The target was a protein from Gemmatimonadota containing a ribosomal protein eL8/eL30/eS12/Gadd45 domain. Its binding site was a largely helical surface of leucines, glycines and alanines, bordered by lysine, arginine and aspartate side chains.

Target sequence: MSDGETLPPTLNEVMRRKVLGLVGLGARGRLVVIGVEQTKIAAQKGSLQLVLVAQDVSRHSLEKVVPVLRARKVEMVEWPSAAELGGAVGRDTTATIGIVDQALARGIRGAMAGATPAGDATRVSR

The binder was a 91-residue minibinder that faced the site with its third and fourth helices and the loop between them.

Starting sequence: NVEEEDIEEIYELDDAFENFLSFSEEEKREARRRLKRFLKRARRRYPNLLSENIRRLIKAIVEYIDNPEADDEAFAILARIVLLRILKALQ

All structures and changes in binding described here were predicted by computer, and none was measured experimentally. Each round mutated the best design so far and was judged against it. Mutated residues always belong to the binder.

Round 1 changed Asn53 to Phe in helix 3 and Arg85 to Glu in helix 4. Asn53 had grazed the target's Gly29 and Arg30, while Arg85 had formed a salt bridge with its Asp101. The pair was computed to be unfavorable and was dropped. The variant could not be placed reliably on the target. Putting a carboxylate opposite Asp101 may have turned attraction into repulsion, though the bulky phenylalanine could also have contributed.

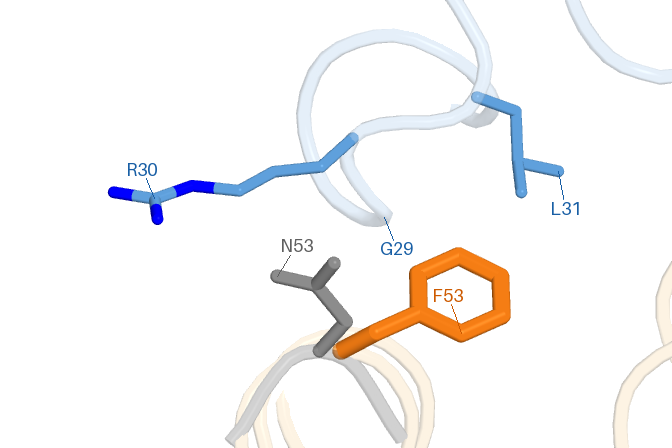
Asn53 to Phe is shown with the variant laid onto the earlier design's pose, the old side chain in gray, the new one in orange and target Gly29, Arg30 and Leu31 in blue. The close-ups each come from a single predicted structure, whose polar contacts are dashed; only those that persist from model to model count as bonds in the text.

In round 2, Arg56 to Tyr in helix 3 was paired with Ile77 to Ala in helix 4. Arg56 had rested against the target's like-charged Arg30, and Ile77 against its Leu22. These mutations were expected to hurt and were not kept. No dependable binding arrangement emerged, but the loss of hydrophobic cover over Leu22 plausibly outweighed any relief from separating two positive charges.

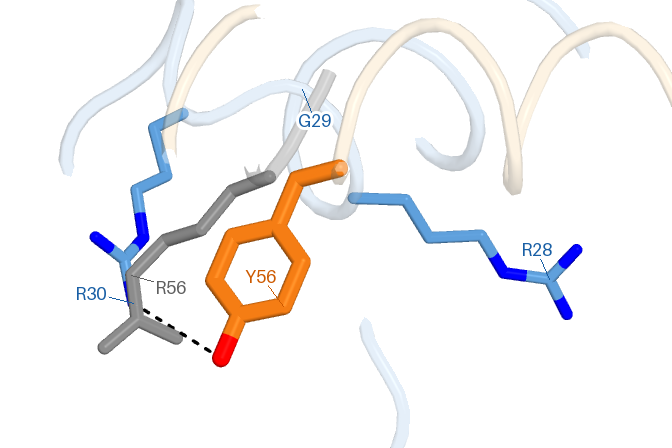
Arg56 to Tyr is shown beside target Arg28, Gly29 and Arg30.

Round 3 combined Glu69 to Ala, at a loop position with no consistent target contact, and Ala74 to Phe, where helix 4 met the target's Leu22. The computed effect was unfavorable, so the starting design stayed. The variant's position on the target was uncertain. One reading is that an aromatic ring needed more room than the gap above Leu22 allowed.

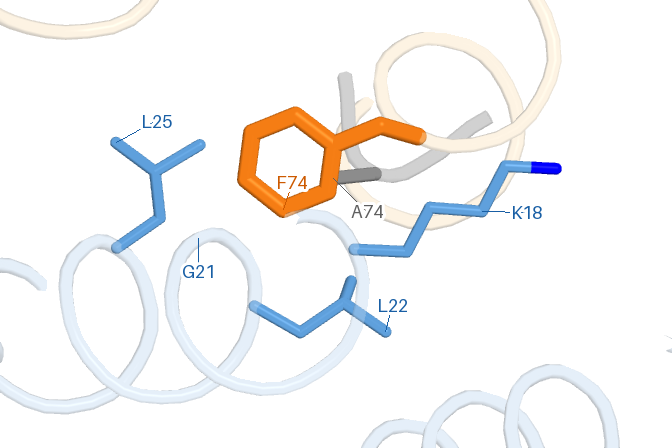
Ala74 to Phe appears with target Lys18, Gly21, Leu22 and Leu25.

Round 4 made a single mutation, Leu78 to Ala, shortening a helix 4 side chain that had lain against the target's Leu25. It was expected to hurt and was set aside. Although the modelled complex was too uncertain to supply contacts, the result suggested that this position needed a sizeable nonpolar group to cover the target's leucines.

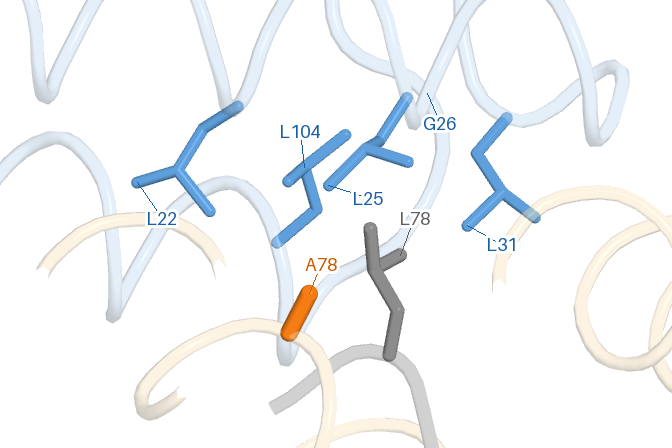
Leu78 to Ala is drawn among target Leu22, Leu25, Gly26, Leu31 and Leu104.

Two loop residues changed in round 5, Glu69 to Arg and Asp71 to Ala. Glu69 had no regular partner, whereas Asp71 had leaned on the target's Lys18. This variant was computed to be unfavorable and was discarded. It settled into no clear binding mode. Removing two acids and adding an arginine probably made the loop a poorer match for the positively charged edge of the site.

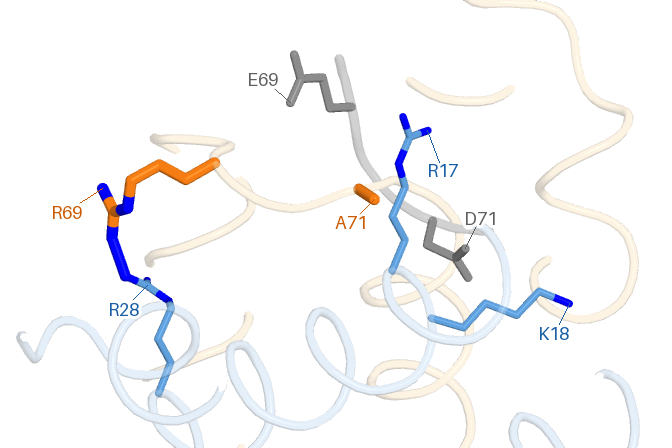
Asp71 to Ala and Glu69 to Arg are shown with target Arg17, Lys18 and Arg28.

Round 6 changed Ala74 to Val, at the helix 4 position whose methyl group had touched the target's Leu22. The mutation was computed to be strongly favorable, and the variant became the best design so far. Val74 retained the Leu22 contact and also reached the target's Lys18. Its two extra methyl groups likely filled space that alanine had left open, without the crowding suspected for phenylalanine.

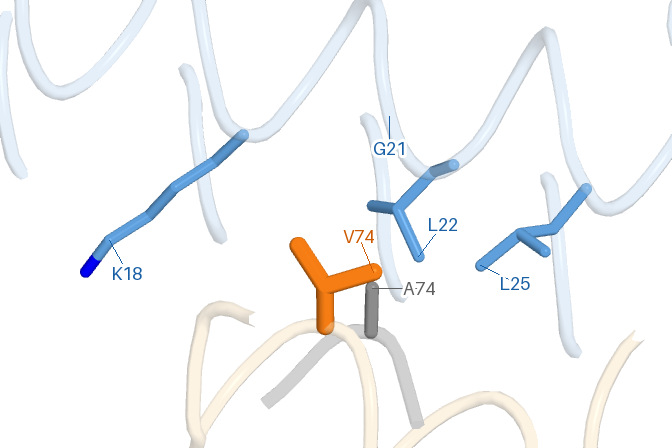
Ala74 to Val appears with target Lys18, Gly21, Leu22 and Leu25.

In round 7, Lys59 to Asp reversed the charge of a helix 3 residue that had only brushed the target's Arg28. Predicted binding was essentially unchanged, and the lysine was retained. Asp59 found no steady partner, so the position was probably too peripheral for its charge to matter much.

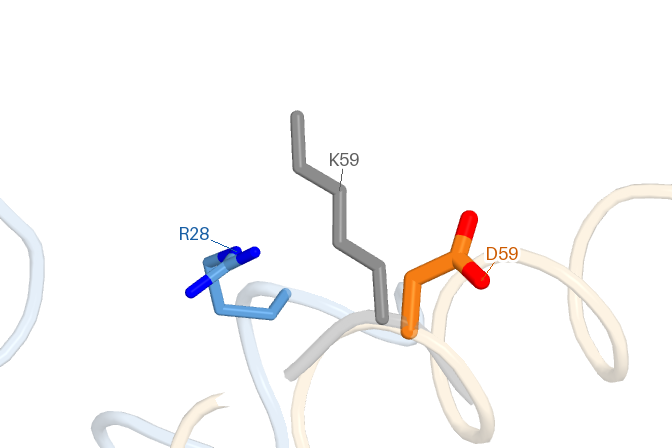
Lys59 to Asp is shown near target Arg28.

Round 8 brought together Asn53 to Asp, Leu57 to Ile and Val74 to Ile. In the best design so far, Asn53 lay against the target's Arg30, Leu57 of helix 3 against its Gly29 and Leu31, and Val74 against its Lys18 and Leu22. The combination was expected to hurt badly and was rejected. It yielded no trustworthy model of the complex. Isoleucine may have overfilled the space at position 74, or its branch next to the backbone may have fitted poorly at 57, but the three effects could not be separated.

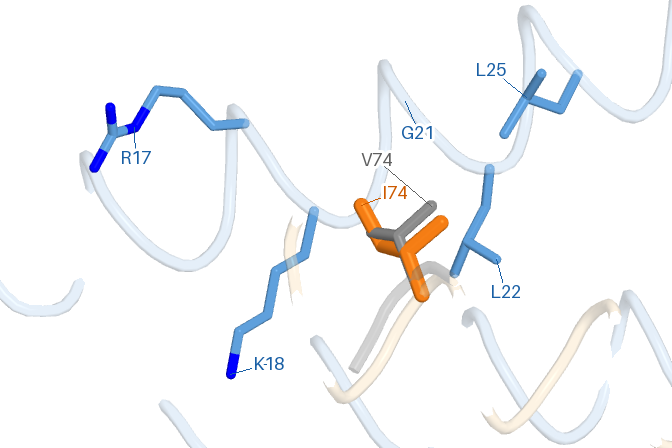
Val74 to Ile is drawn with target Arg17, Lys18, Gly21, Leu22 and Leu25.

Round 9 changed Ala60 to Gly in helix 3 and Leu78 to Met. Ala60 had contacted the target's Arg28, and Leu78 its Leu22 and Leu25. Together they were expected to help, and both were carried forward. Gly60 only skimmed Leu25 and Arg28, while Met78 kept both leucine contacts. The contacts alone did not explain the gain, although flexible, unbranched methionine may have settled more snugly against the two leucines.

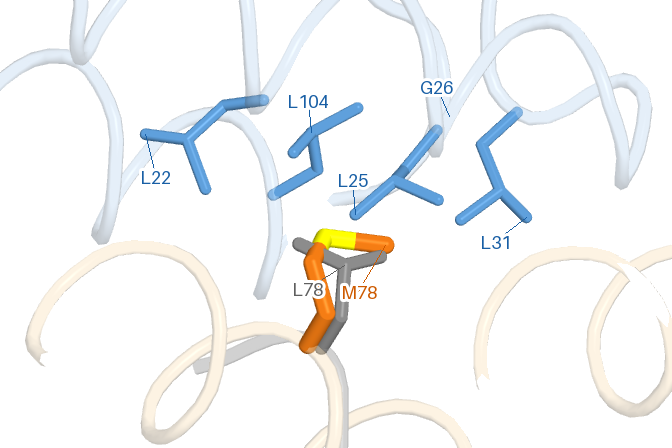
Leu78 to Met is shown among target Leu22, Leu25, Gly26, Leu31 and Leu104.

Round 10 introduced Leu57 to Met and Ile77 to Met. Leu57 had sat on the target's Gly29, and Ile77 on its Leu22 and Gly107. The result was computed to be strongly unfavorable, and neither mutation was kept. Met57 touched the target's Leu25, Arg28, Gly29 and Leu31, Met77 preserved the old partners, and the binder's Arg56 gained a contact with Arg28. These wider contacts did not account for the loss. Perhaps the branched originals fitted the shallow surfaces over the glycines better and gave up less freedom on binding.

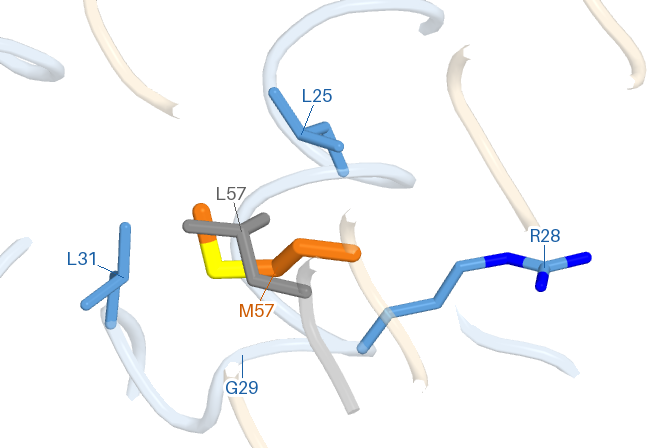
Leu57 to Met appears with target Leu25, Arg28, Gly29 and Leu31.

The mutations in round 11 were Arg56 to Asn, Phe75 to Leu and Arg85 to Lys. Arg56 had been close to the target's Arg30, Phe75 in helix 4 had no lasting target contact, and Arg85 had paired with the target's Asp101. Computed to be favorable, this set became part of the best design so far. Asn56 lightly touched the target's Arg28, Leu75 stayed out of the interface, and Lys85 kept the salt bridge while adding contact with the target's Leu31. Reduced repulsion near Arg30 and the added packing were both plausible contributors, though neither was tested alone.

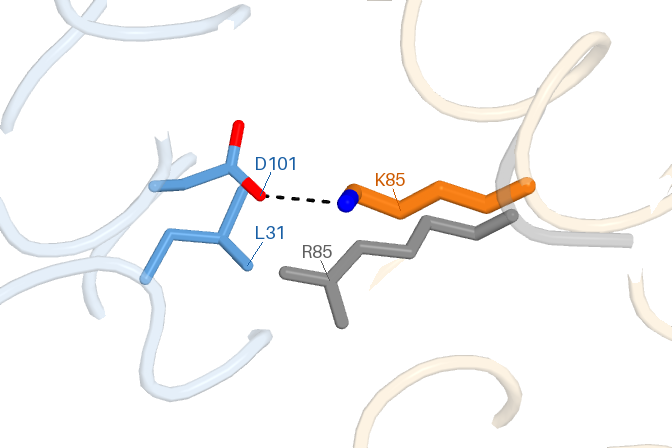
Arg85 to Lys is shown with target Leu31 and Asp101.

Round 12 changed Asn48 to Asp, at a loop position that had made no stable contact with the target. It was expected neither to help nor to hurt and was not adopted. Asp48 also stayed clear of the target, presumably too distant for the added charge to count.

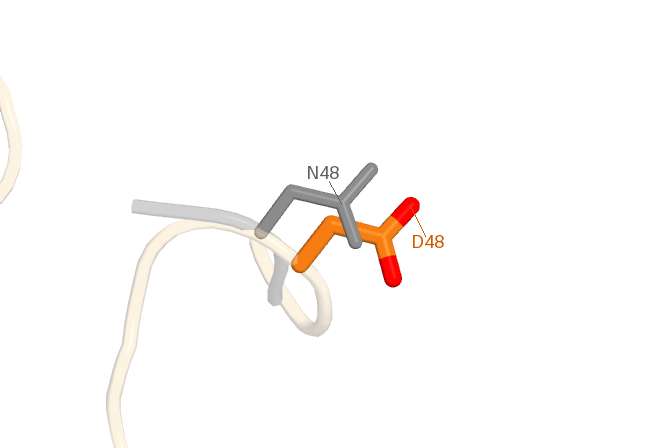
Asn48 to Asp is shown with no target residue near enough to be drawn.

Round 13 combined Leu57 to Gly, Ile81 to Val and Lys85 to Glu. Leu57 had covered the target's Gly29, Ile81 in helix 4 had met its Ala103 and Leu104, and Lys85 had engaged its Leu31 and Asp101. The computed outcome was highly unfavorable, and the variant was dropped. Gly57 merely grazed the target's Arg28, Val81 reached only Ala103, and Glu85 had no steady partner. The binder's Asn53 also lost its contact with Gly29. Thinner packing on both helices and the broken salt bridge probably shared the blame.

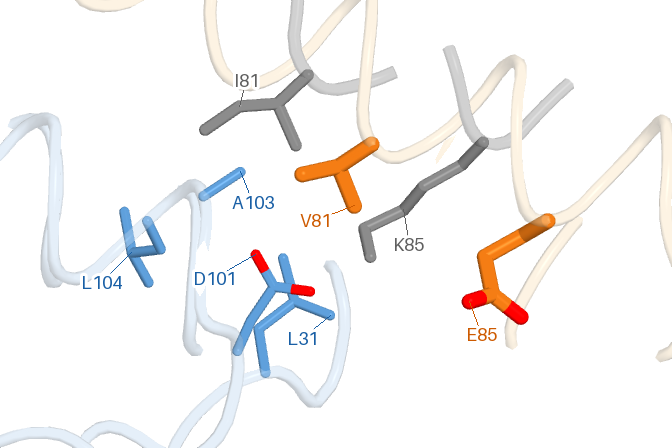
Ile81 to Val and Lys85 to Glu are drawn with target Leu31, Asp101, Ala103 and Leu104.

In round 14, Leu57 to Glu and Met78 to Gln replaced side chains that had rested, respectively, on the target's Gly29 and on its Leu22 and Leu25. The pair was expected to hurt severely and was not retained. Both new residues kept those contacts, and Gln78 added a hydrogen bond to the backbone of Leu22. That bond likely failed to repay the cost of stripping water from polar groups and setting them against a mostly nonpolar surface.

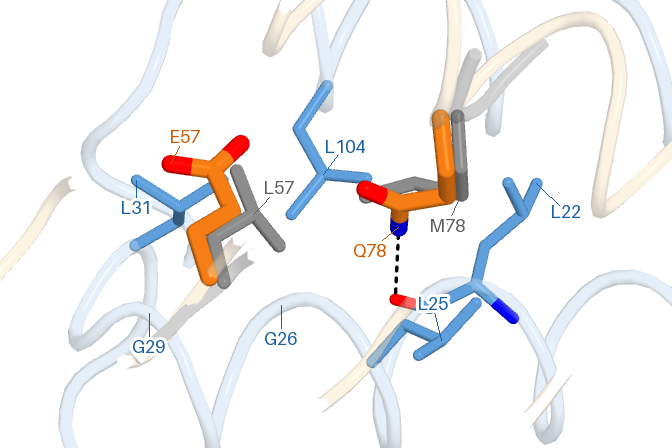
Met78 to Gln and Leu57 to Glu appear with target Leu22, Leu25, Gly26, Gly29, Leu31 and Leu104.

Round 15 changed Leu57 to Tyr, Glu63 to Arg and Asp71 to Leu. Leu57 had touched the target's Gly29, while Glu63 in helix 3 and Asp71 had formed salt bridges with its Arg28 and Lys18, respectively. This set was computed to be strongly unfavorable and was discarded. Tyr57 spread over the target's Leu25, Gly29 and Leu31, Leu71 lay against its Arg17 and Lys18, and Arg63 had no consistent contact. Elsewhere, the binder's Met78 reached the target's Leu104, and Asn53 came away from Gly29. Losing both salt bridges may have outweighed the new packing, or the tyrosine ring may have shifted helix 3.

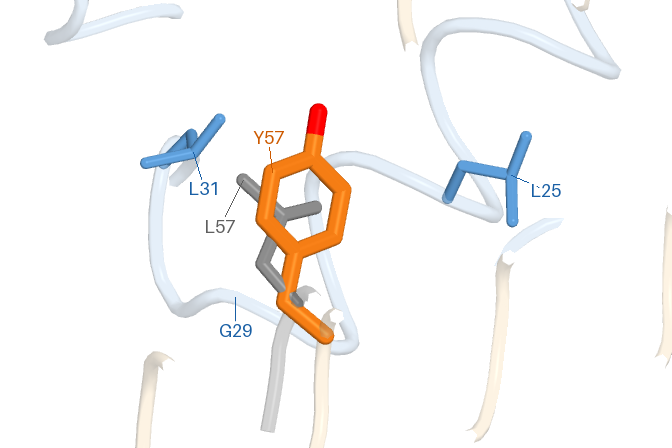
Leu57 to Tyr is shown with target Leu25, Gly29 and Leu31.

Round 16 repeated Lys59 to Asp on the updated design, where Lys59 still made only glancing contact with the target's Arg28. The computed effect was neutral, so the lysine stayed. Asp59 was just within reach of Arg28 but formed no salt bridge, again suggesting a position on the fringe of the interface.

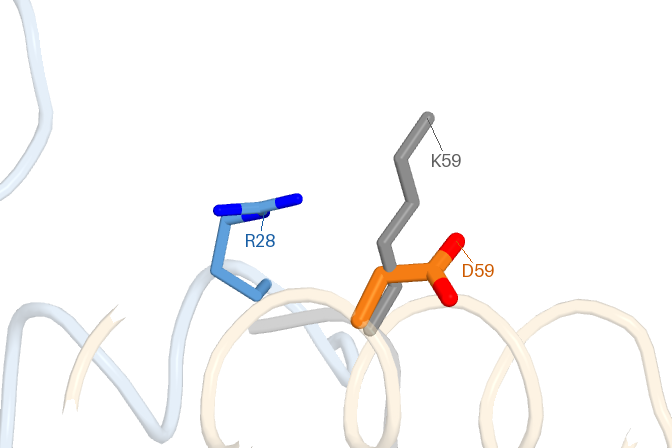
Lys59 to Asp is drawn beside target Arg28.

In round 17, Gly60 to Ala restored the starting residue where glycine had skimmed the target's Leu25 and Arg28. Binding was expected to remain about the same, and Gly60 was kept. Ala60 regained firmer contact with Arg28 to no evident benefit. This suggested that Met78 had supplied the gain in round 9, although the design had changed in between.

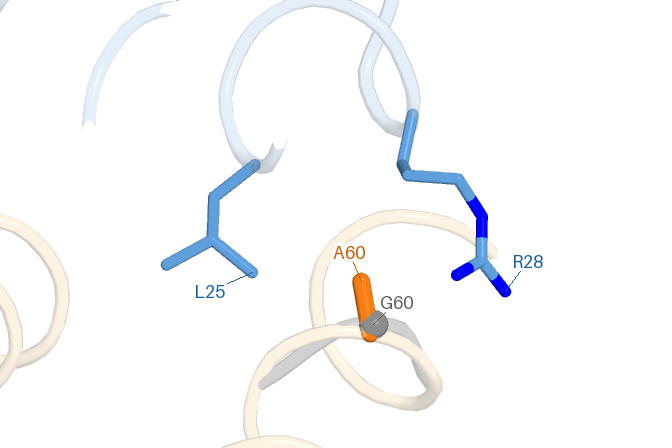
Gly60 to Ala appears with target Leu25 and Arg28.

Round 18 changed Glu63 to Trp, replacing the salt-bridge partner of the target's Arg28. The mutation was computed to make little difference and was not taken up. Trp63 made only marginal contact with Arg28, so this salt bridge seemed dispensable, perhaps because water screens ion pairs at the rim of an interface.

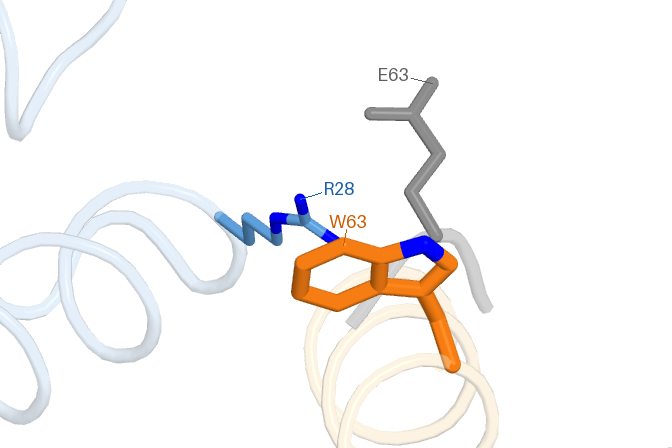
Glu63 to Trp is shown next to target Arg28.

The best design overall was the one from round 11, which carried Arg56 to Asn, Ala60 to Gly, Ala74 to Val, Phe75 to Leu, Leu78 to Met and Arg85 to Lys. Together these were computed to be strongly favorable relative to the start, and the interface was predicted with confidence.

Final sequence: NVEEEDIEEIYELDDAFENFLSFSEEEKREARRRLKRFLKRARRRYPNLLSENIRNLIKGIVEYIDNPEADDEVLAIMARIVLLKILKALQ

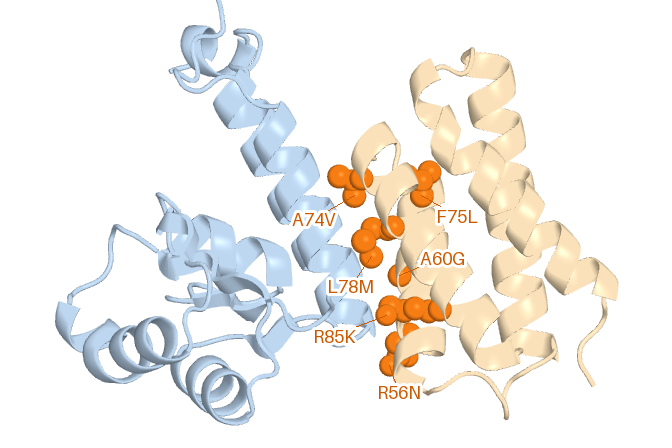
The whole final complex is shown with the target in pale blue, the binder in pale orange and the side chains that differ from the start as orange spheres.

The predictions favored a binder whose helix 4 laid closely fitted nonpolar side chains across the site. Val74, the clearest single gain, sat on the target's Lys18, Gly21 and Leu22. Ile77 covered the target's Leu22 and Gly107, Met78 its Leu22 and Leu25, and Ile81 its Ala103 and Leu104. On helix 3, Leu57 over the target's Gly29 looked worth keeping, since every variant that replaced it fared far worse, though always with other mutations present. Asn53 against the target's Gly29 and Arg30, and the untested Tyr64 against its Leu25, completed that face.

Around this core, the predictions favored complementary charges, with Asp71 and the untested Glu73 facing the target's Lys18, and Lys85 facing its Asp101. A neutral Asn56 may also have helped near the target's arginines, while binder positions 48, 59, 60 and 63 tolerated the single mutations tried. The clearest thing to avoid was alanine at 74 or 78. Combined mutations also argued against side chains larger than valine at 74, smaller ones at 77 or 81, methionine at 57 and 77, polar groups at 57 or 78, loss of the acid at 71, and an acid at 85.